Changes to a nanobody against a TfoX N-terminal domain

The target was a bacterial protein containing a TfoX N-terminal domain, and the sequence used may be just one domain of it. The binding site spanned strands and loops, mixing methionines and aromatic rings with lysines and arginines.

Target sequence: MAYSEDIATHIRQALAHLPDVEEKKMFGGLAFMVNNKMCMTANANRMMCRIDPALHEEALQREGCTTVVMKGREYRGYVYIHADSLKTPADFDYWVSLAVDFNEKIKDA

Starting nanobody: QVQLVESGGGLVQAGGSLRLSCAASGSISDAEAVGWYRQAPGKQRELVAAINIFFPSEYADSVKGRFTLSRDNAKNTVYLQMNSLKPEDTAVYYCNVILENNYWGQGTQVTVSS

This is the structural model for those sequences.
Amino acid sequence: MAYSEDIATHIRQALAHLPDVEEKKMFGGLAFMVNNKMCMTANANRMMCRIDPALHEEALQREGCTTVVMKGREYRGYVYIHADSLKTPADFDYWVSLAVDFNEKIKDA
Amino acid sequence: QVQLVESGGGLVQAGGSLRLSCAASGSISDAEAVGWYRQAPGKQRELVAAINIFFPSEYADSVKGRFTLSRDNAKNTVYLQMNSLKPEDTAVYYCNVILENNYWGQGTQVTVSS
């Protein structure tokens, strides 16, 4: 299975109140597009959140949070949260709120 | 706003090759994802090949070894080289690029005759 159905179900439920959500299957994961912009993904053992870049360093202080890196390039404002750090609804809610808040901030950009 | 224009589709005999191109009206070097999807009549759109910052580059199992995804950032173009084409590859092929928004092309028809 290319992504955690548990993570995907939680994200889906957390975003259910929003009017403009599209799920987009990608290899290795499931992307949640909100307002036609990347918002969150469910991966095999972690979740990706797109957050305000100004909060990036603060976010990295939380357990299980790392920067998205691809081919040696760091992506500021994009973080992974390992599944082991998503044990309770409160853990999920924190990251969901950051992702949704940023999406709302940039939705008309 | 970015526009995506696919080209290179057409009718080809089974075993033949086609190269699809997707020209973007703006820079794709910072894209979160680039790739190709396809949709056959009566079926759901399916991912064919993609490169993105969140997941490794991957191909659908049905096209592995036959299709090659590439990009030329200087030309803002994404390519799909399709070799050893089969009738089941017949579909409309859509370019997808995720930048500040999720952009789709209009699609290009690929028809593979047996």
């Amino acid at each position: 299975m290319a992504y955690s159905e548990d993570i995907a179900t939680h994200i889906r439920q957390a975003l259910a109140h929003l009017p403009d959500v599209e799920e987009k299957k990608m290899f290795g994961g499931l992307a949640f597009m909100v307002n036609n912009k990347m918002c969150m993904t469910a991966n095999a053992n972690r979740m990706m959140c797109r957050i305000d870049p100004a909060l990036h360093e603060e976010a990295l202080q939380r357990e299980g949070c790392t920067t998205v890196v691809m081919k040696g390039r760091e992506y500021r404002g994009y973080v992974y949260i390992h599944a082991d750090s998503l044990k309770t609804p409160a853990d999920f809610d924190y990251w969901v709120s950051l992702a949704v808040d940023f999406n709302e901030k940039i939705k008309d950009a | 706003q970015v526009q995506l224009v696919e080209s290179g589709g057409g009718l080809v005999q089974a075993g033949g090759s086609l190269r699809l191109s997707c020209a973007a009206s703006g820079s794709i070097s910072d894209a979160e994802a680039v790739g190709w999807y396809r949709q056959a009549p009566g079926k759901q759109r399916e991912l064919v090949a993609a490169i993105n910052i969140f997941f490794p580059s991957e191909y659908a199992d049905s096209v592995k070894g036959r299709f090659t995804l590439s990009r030329d950032n200087a030309k803002n173009t994404v390519y799909l080289q399709m070799n050893s084409l089969k009738p089941e590859d017949t579909a409309v092929y859509y370019c997808n690029v995720i930048l500040e928004n999720n952009y789709w092309g209009q699609g290009t028809q690929v028809t593979v005759s047996s």

Numbering runs sequentially along each chain, without an antibody scheme. All structures and outcomes were computed, and nothing was measured in a laboratory. Each candidate was built from and compared with the reference, the best design up to that point. Changed residues always belonged to the nanobody, and the residues they touched to the target.

The first candidate had tyrosine in place of Ile53, serine in place of Glu58 and serine in place of Asn101. In CDR2, Ile53 had packed against the target's Tyr75 and Tyr78, while Glu58 grazed Phe27. In CDR3, Asn101 had hydrogen-bonded to Lys37. Predicted binding was greatly reduced. No reliable pose emerged, and no single change could be blamed.

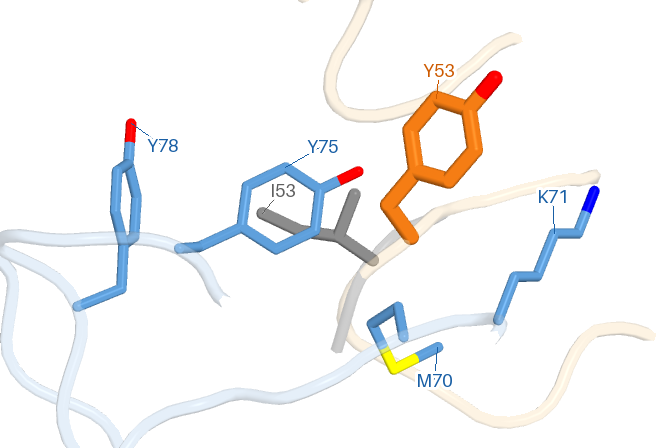
Tyrosine in place of Ile53 near the target's Met70, Tyr75 and Tyr78, with the old side chain gray, the new one orange and target residues blue. Only one of the repeated predictions is pictured each time, with dashes for its possible hydrogen bonds; the text counts only contacts that most of the models share.

Next came aspartate in place of Asn102, a CDR3 residue that lay against the target's Met33 and hydrogen-bonded through its backbone to Asn36. The change was predicted to boost binding, and this candidate became the reference. Aspartate, almost identical in shape, kept those contacts and added a salt bridge to Lys24, which probably outweighed repulsion from the nearby Glu22.

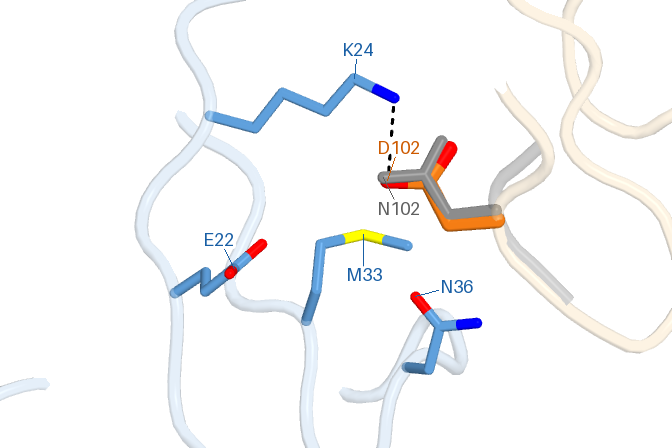
Aspartate in place of Asn102, with the target's Glu22, Lys24, Met33 and Asn36.

Another candidate combined methionine in place of Ile53, tyrosine in place of Phe55 and leucine in place of Asn101. Ile53 had touched the two target tyrosines and Asn101 Lys37, while Phe55 in CDR2 rested on Phe27, Gly28 and Asn43. A large loss was predicted. Met53 kept both tyrosines, but Tyr55 left Asn43, and Leu101 could only pack against Lys37. The nanobody's Phe54 also traded Met38 for Met26 and Thr41. The shifted loop and missing hydrogen bond may both have contributed.

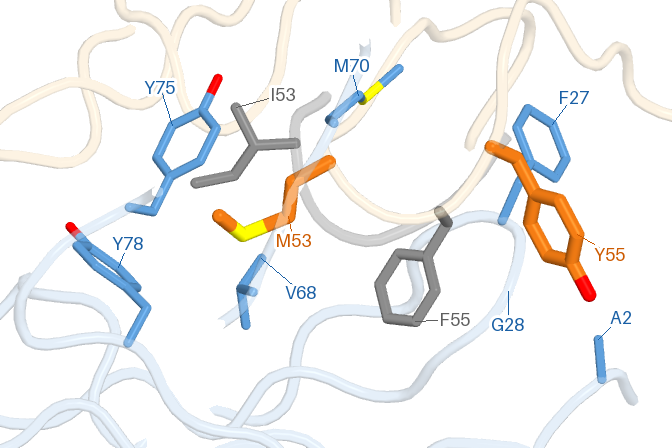
Tyrosine in place of Phe55 and methionine in place of Ile53, with the target's Phe27, Gly28, Tyr75 and Tyr78.

Leucine in place of Phe55 was then tried alone, removing the ring that met the target's Phe27, Gly28 and Asn43. It was predicted to be very harmful. The complex could not be modelled with confidence, suggesting that hydrophobicity alone was not enough here.

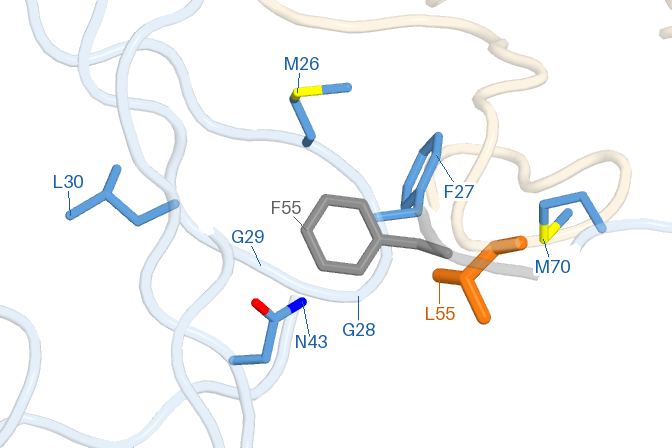
Leucine in place of Phe55, with the target's Phe27, Gly28 and Asn43.

Three CDR2 changes followed: leucine in place of Asn52, proline in place of Phe55 and aspartate in place of Tyr59. Asn52 had leaned on the target's Met26, Phe55 on the Phe27 loop, and Tyr59 only faintly on Phe27. The predicted effect was strongly negative, with no dependable pose. Proline restricts the backbone and may have distorted CDR2, though it was not tested alone.

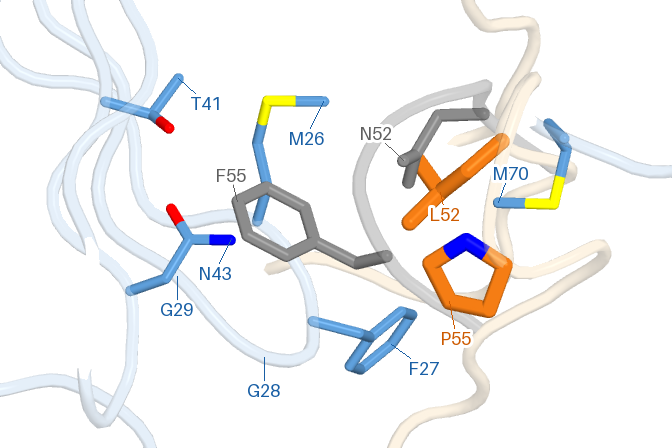
Proline in place of Phe55 and leucine in place of Asn52, overlaid on the earlier pose near the target's Met26, Phe27 and Gly28.

The next change was methionine in place of Glu58, which packed against the target's Phe27. It was predicted to diminish binding sharply, and the pose became uncertain. Methionine usually suits an aromatic neighbor, so this contact did not explain the result.

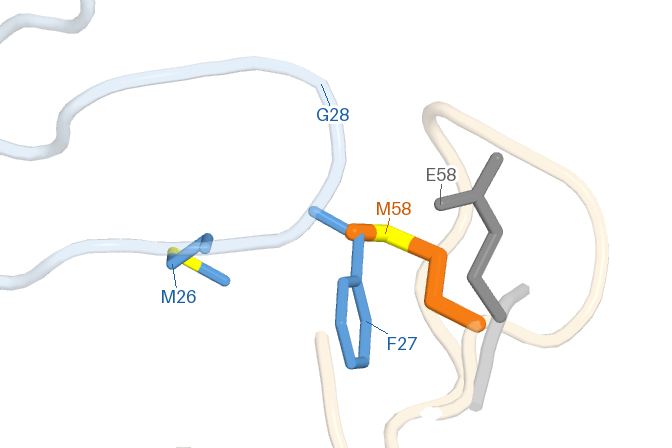
Methionine in place of Glu58, overlaid on the earlier pose near the target's Met26, Phe27 and Gly28.

A further candidate carried aspartate in place of Asn52, proline in place of Phe55 and tyrosine in place of Asn101. The old residues had met the target's Met26, Phe27 loop and Lys37, respectively. Predicted binding fell steeply. Without a credible pose the cause stayed open, although proline at 55 was again a suspect.

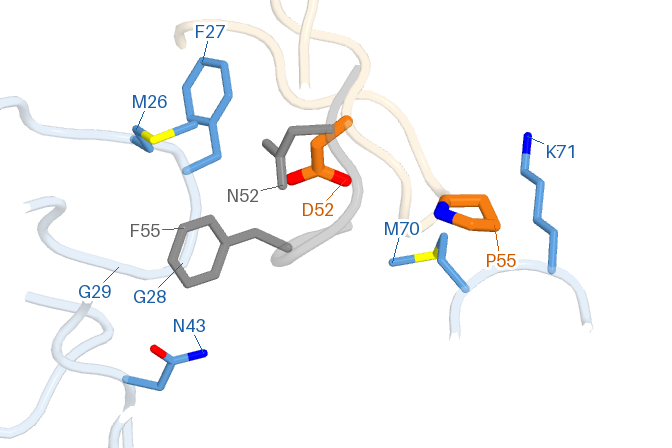
Proline in place of Phe55 and aspartate in place of Asn52, overlaid on the earlier pose near the target's Met26, Phe27 and Asn43.

Then came glutamine in place of Asp30, leucine in place of Glu32 and tyrosine in place of Asn96. In CDR1, Asp30 had formed a salt bridge with the target's Arg73. Glu32 had formed one with Arg50, besides touching Met38 and hydrogen-bonding to Tyr78. Asn96 in CDR3 had hydrogen-bonded to Lys24. The set was predicted to be very harmful and gave no trustworthy pose. Removing two acids that faced arginines was a plausible cause.

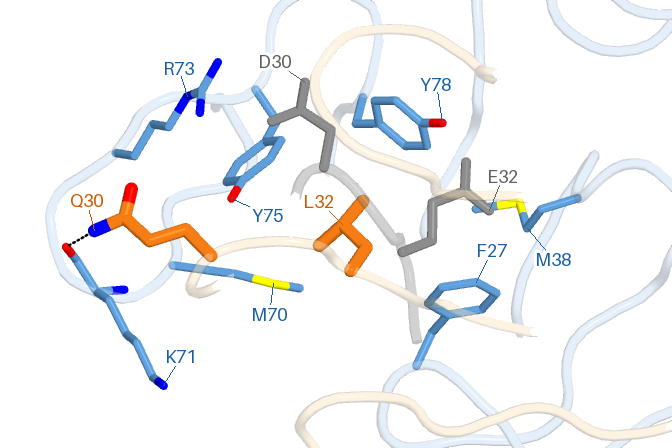
Leucine in place of Glu32 and glutamine in place of Asp30, with the target's Met38, Arg73 and Tyr78.

The following candidate had tyrosine in place of Phe54, asparagine in place of Tyr59 and lysine in place of Asp102. Phe54 in CDR2 had nestled against the target's Met38, Met48 and Tyr78, with a backbone hydrogen bond to Tyr80. Tyr59 had skimmed Phe27, and Asp102 had paired with Lys24. The result was a large predicted loss, with no clear placement. Lysine at 102 would probably repel Lys24, though the other changes may also have mattered.

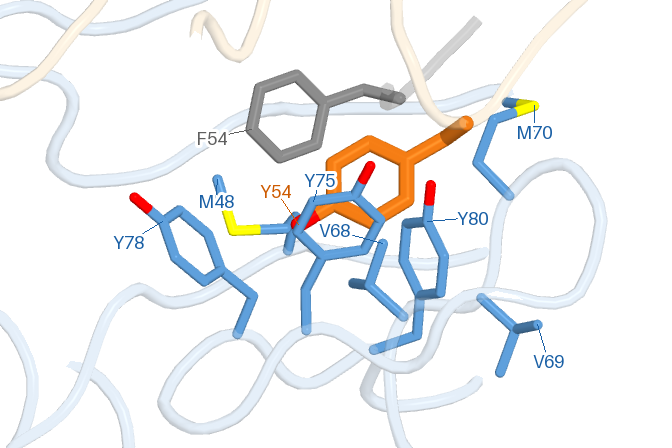
Tyrosine in place of Phe54, overlaid on the earlier pose near the target's Met48, Tyr78 and Tyr80.

Tyrosine in place of Ile53 returned, joined by asparagine in place of Phe55 and tryptophan in place of Glu58. Ile53 had contacted the target's Tyr75 and Tyr78, and the other two had shared Phe27. Predicted binding was much reduced, and the pose was unreliable. Two bulky new rings may have been hard to accommodate.

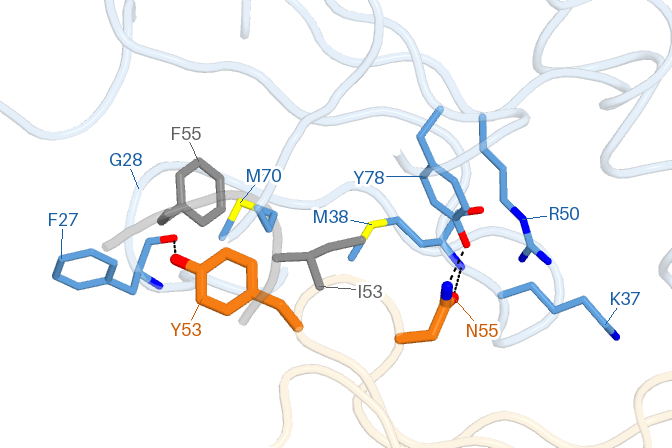
Tyrosine in place of Ile53 and asparagine in place of Phe55, with the target's Phe27, Gly28 and Tyr78.

Another combination put isoleucine in place of Glu32, tyrosine in place of Asn52 and glutamine in place of Phe55. These had engaged the target's Arg50, Met38 and Tyr78, its Met26, and its Phe27 loop, respectively. The predicted effect was heavily negative. Tyr52 gained packing and a hydrogen bond with Phe27, but Gln55 only brushed the target and other packing loosened. Ile32 merely lay against Tyr78, and the lost salt bridge and hydrogen bond there were likely costly.

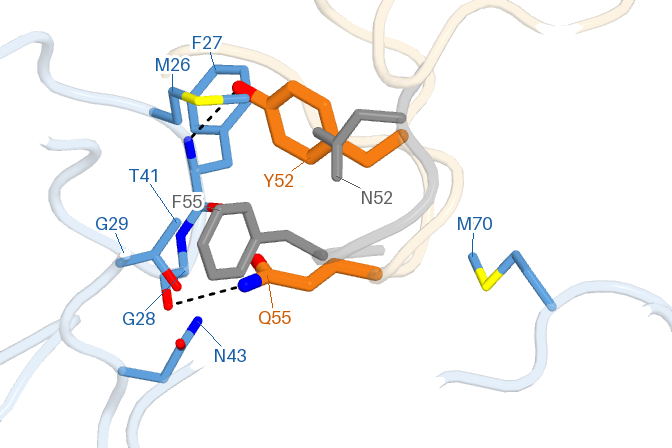
Glutamine in place of Phe55 and tyrosine in place of Asn52, with the target's Met26, Phe27 and Gly28.

Next were leucine in place of Ile53, glutamine in place of Phe55 and threonine in place of Tyr59. Ile53 had sat on the target's two tyrosines, Phe55 on Phe27, Gly28 and Asn43, and Tyr59 at the fringe of Phe27. Together they were predicted to boost binding greatly, and all three passed into the new reference. Leu53 additionally reached Val68, Gln55 kept Phe27 and Gly28, and Thr59 stayed peripheral. The nanobody's Asn52 gained a hydrogen bond to the Phe27 backbone. Its Phe54 left Met38 and Met48 for Met26, Gly28, Gly29, Thr41 and Asn43, a patch that Phe55 had covered in the starting design. CDR2 seemed to have found a better fit, though no one change could take the credit.

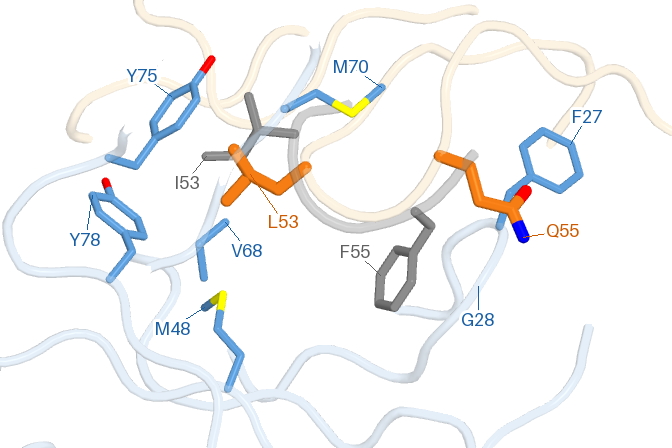
Leucine in place of Ile53 and glutamine in place of Phe55, with the target's Phe27, Gly28, Val68, Tyr75 and Tyr78.

Asparagine in place of Asp102 then restored the original residue opposite the target's Lys24, Met33 and Asn36. Predicted binding was reduced. The Met33 and Asn36 contacts survived but the salt bridge vanished, and a new hydrogen bond from the nanobody's Tyr37 to Lys24 apparently could not compensate. The charge thus appeared to matter in both backgrounds.

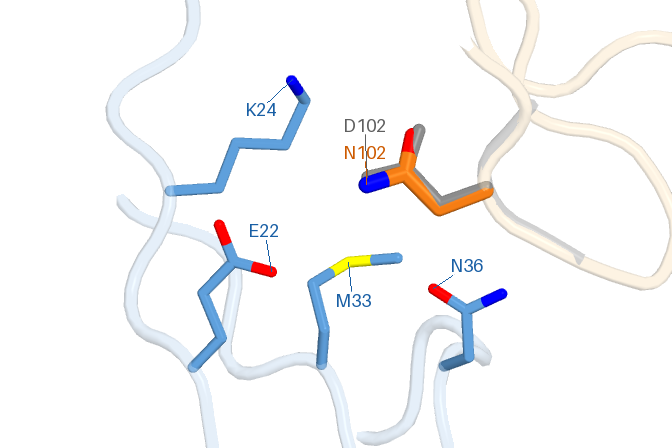
Asparagine in place of Asp102, with the target's Glu22, Lys24, Met33 and Asn36.

The next candidate had isoleucine in place of Thr59, glutamine in place of Ile98 and glutamate in place of Asp102. Thr59 had scarcely reached the target's Phe27, Ile98 in CDR3 had packed among Lys24, Met26 and Met33, and Asp102 had held the salt bridge. A large loss was predicted, without a convincing pose. Polar glutamine may have suited the methionines poorly, or the longer acid may have been misaligned.

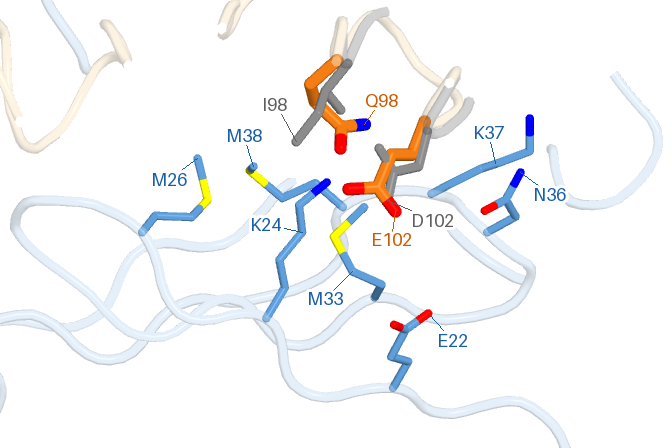
Glutamine in place of Ile98 and glutamate in place of Asp102, overlaid on the earlier pose near the target's Lys24, Met26 and Met33.

Methionine in place of Glu32 was combined with tyrosine in place of Phe54 and threonine in place of Gln55. Glu32 had paired with the target's Arg50, Phe54 had filled the patch around Gly29 and Thr41, and Gln55 had touched Phe27 and Gly28. This was predicted to diminish binding severely and left the pose in doubt. The Arg50 salt bridge was again a likely casualty.

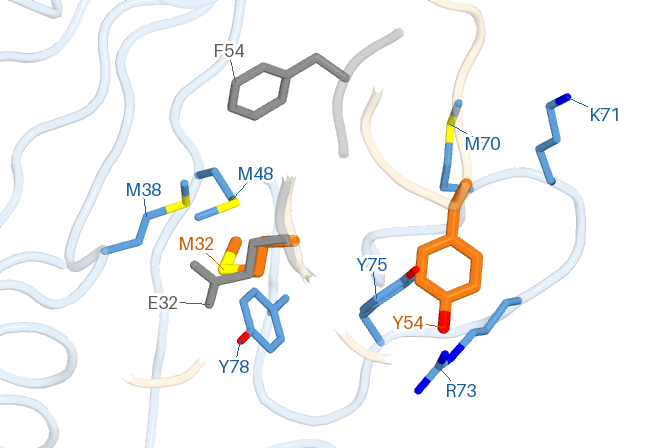
Tyrosine in place of Phe54 and methionine in place of Glu32, overlaid on the earlier pose near the target's Met38, Met48 and Tyr78.

Another candidate brought methionine in place of Leu53, tyrosine in place of Thr59 and glycine in place of Asn101. Leu53 had packed on the target's Val68, Tyr75 and Tyr78, Thr59 had grazed Phe27, and Asn101 had bonded to Lys37. The predicted effect was negative. Positions 53 and 59 kept their partners, but glycine lost the hydrogen bond, and the nanobody's Phe54 slipped from Gly28 and Gly29 toward Met48. Either could have contributed.

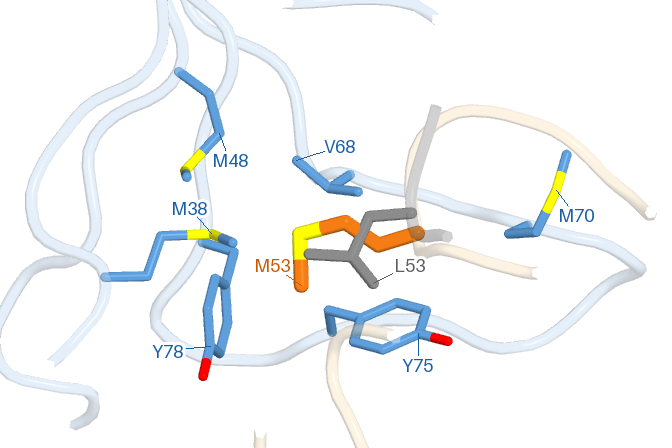
Methionine in place of Leu53, with the target's Val68, Tyr75 and Tyr78.

Phenylalanine in place of Leu53 set a ring where leucine had met the target's Val68, Tyr75 and Tyr78. It was predicted to be harmful. The ring kept those partners and added Met70, but the nanobody's Pro56 lost its contact with Met70, and Asp30 its packing on Arg73. The extra bulk may have displaced neighboring contacts.

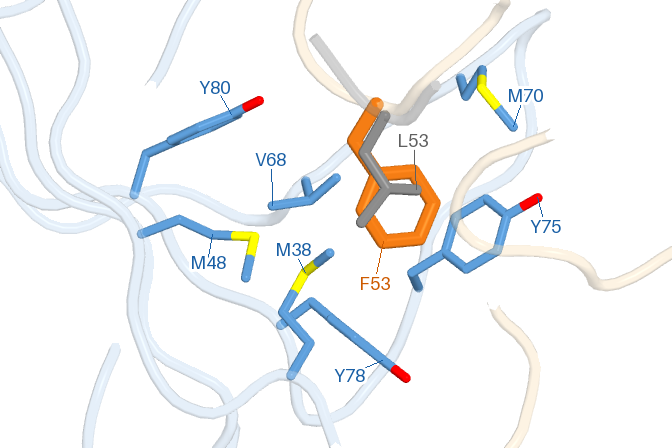
Phenylalanine in place of Leu53, with the target's Val68, Met70, Tyr75 and Tyr78.

The best design overall carried Leu53, Gln55, Thr59 and Asp102. Its interface was modelled with confidence, and its predicted binding was greatly improved over the start.

Final nanobody: QVQLVESGGGLVQAGGSLRLSCAASGSISDAEAVGWYRQAPGKQRELVAAINLFQPSETADSVKGRFTLSRDNAKNTVYLQMNSLKPEDTAVYYCNVILENDYWGQGTQVTVSS

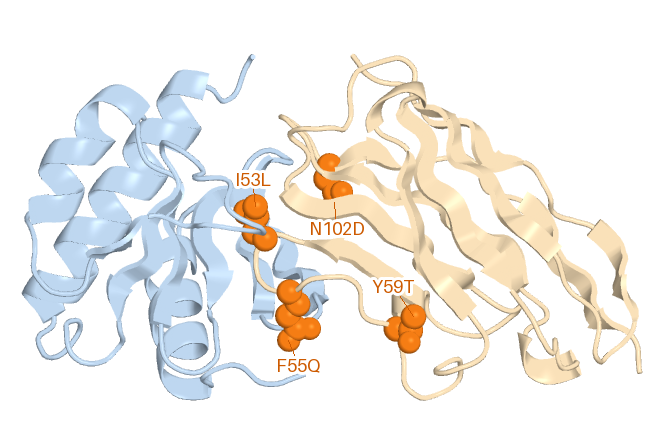
The final complex, with the target pale blue, the nanobody pale orange and side chains that differ from the start as orange spheres.

The predictions favored a binder that set acids against the target's basic residues: Asp102 against Lys24, the best-isolated case, along with Glu32 against Arg50 and Asp30 against Arg73. Asn96 and Asn101 supplied hydrogen bonds to Lys24 and Lys37. Hydrophobic packing came from Ile98 between the target's Met26 and Met33, a medium-sized leucine at 53 against Val68 and the two tyrosines, and Phe54 over Gly28, Gly29 and Thr41. Around the target's Phe27, the favored arrangement was Asn52, Glu58 and, in the company of Leu53 and Thr59, glutamine at 55.

The predictions argued against removing the charge at 102, placing a ring at 53, or using leucine at 55 or methionine at 58. Replacing Glu32, Phe54, Ile98 or Asn101 also accompanied predicted losses, but only alongside other changes, so those warnings were less certain.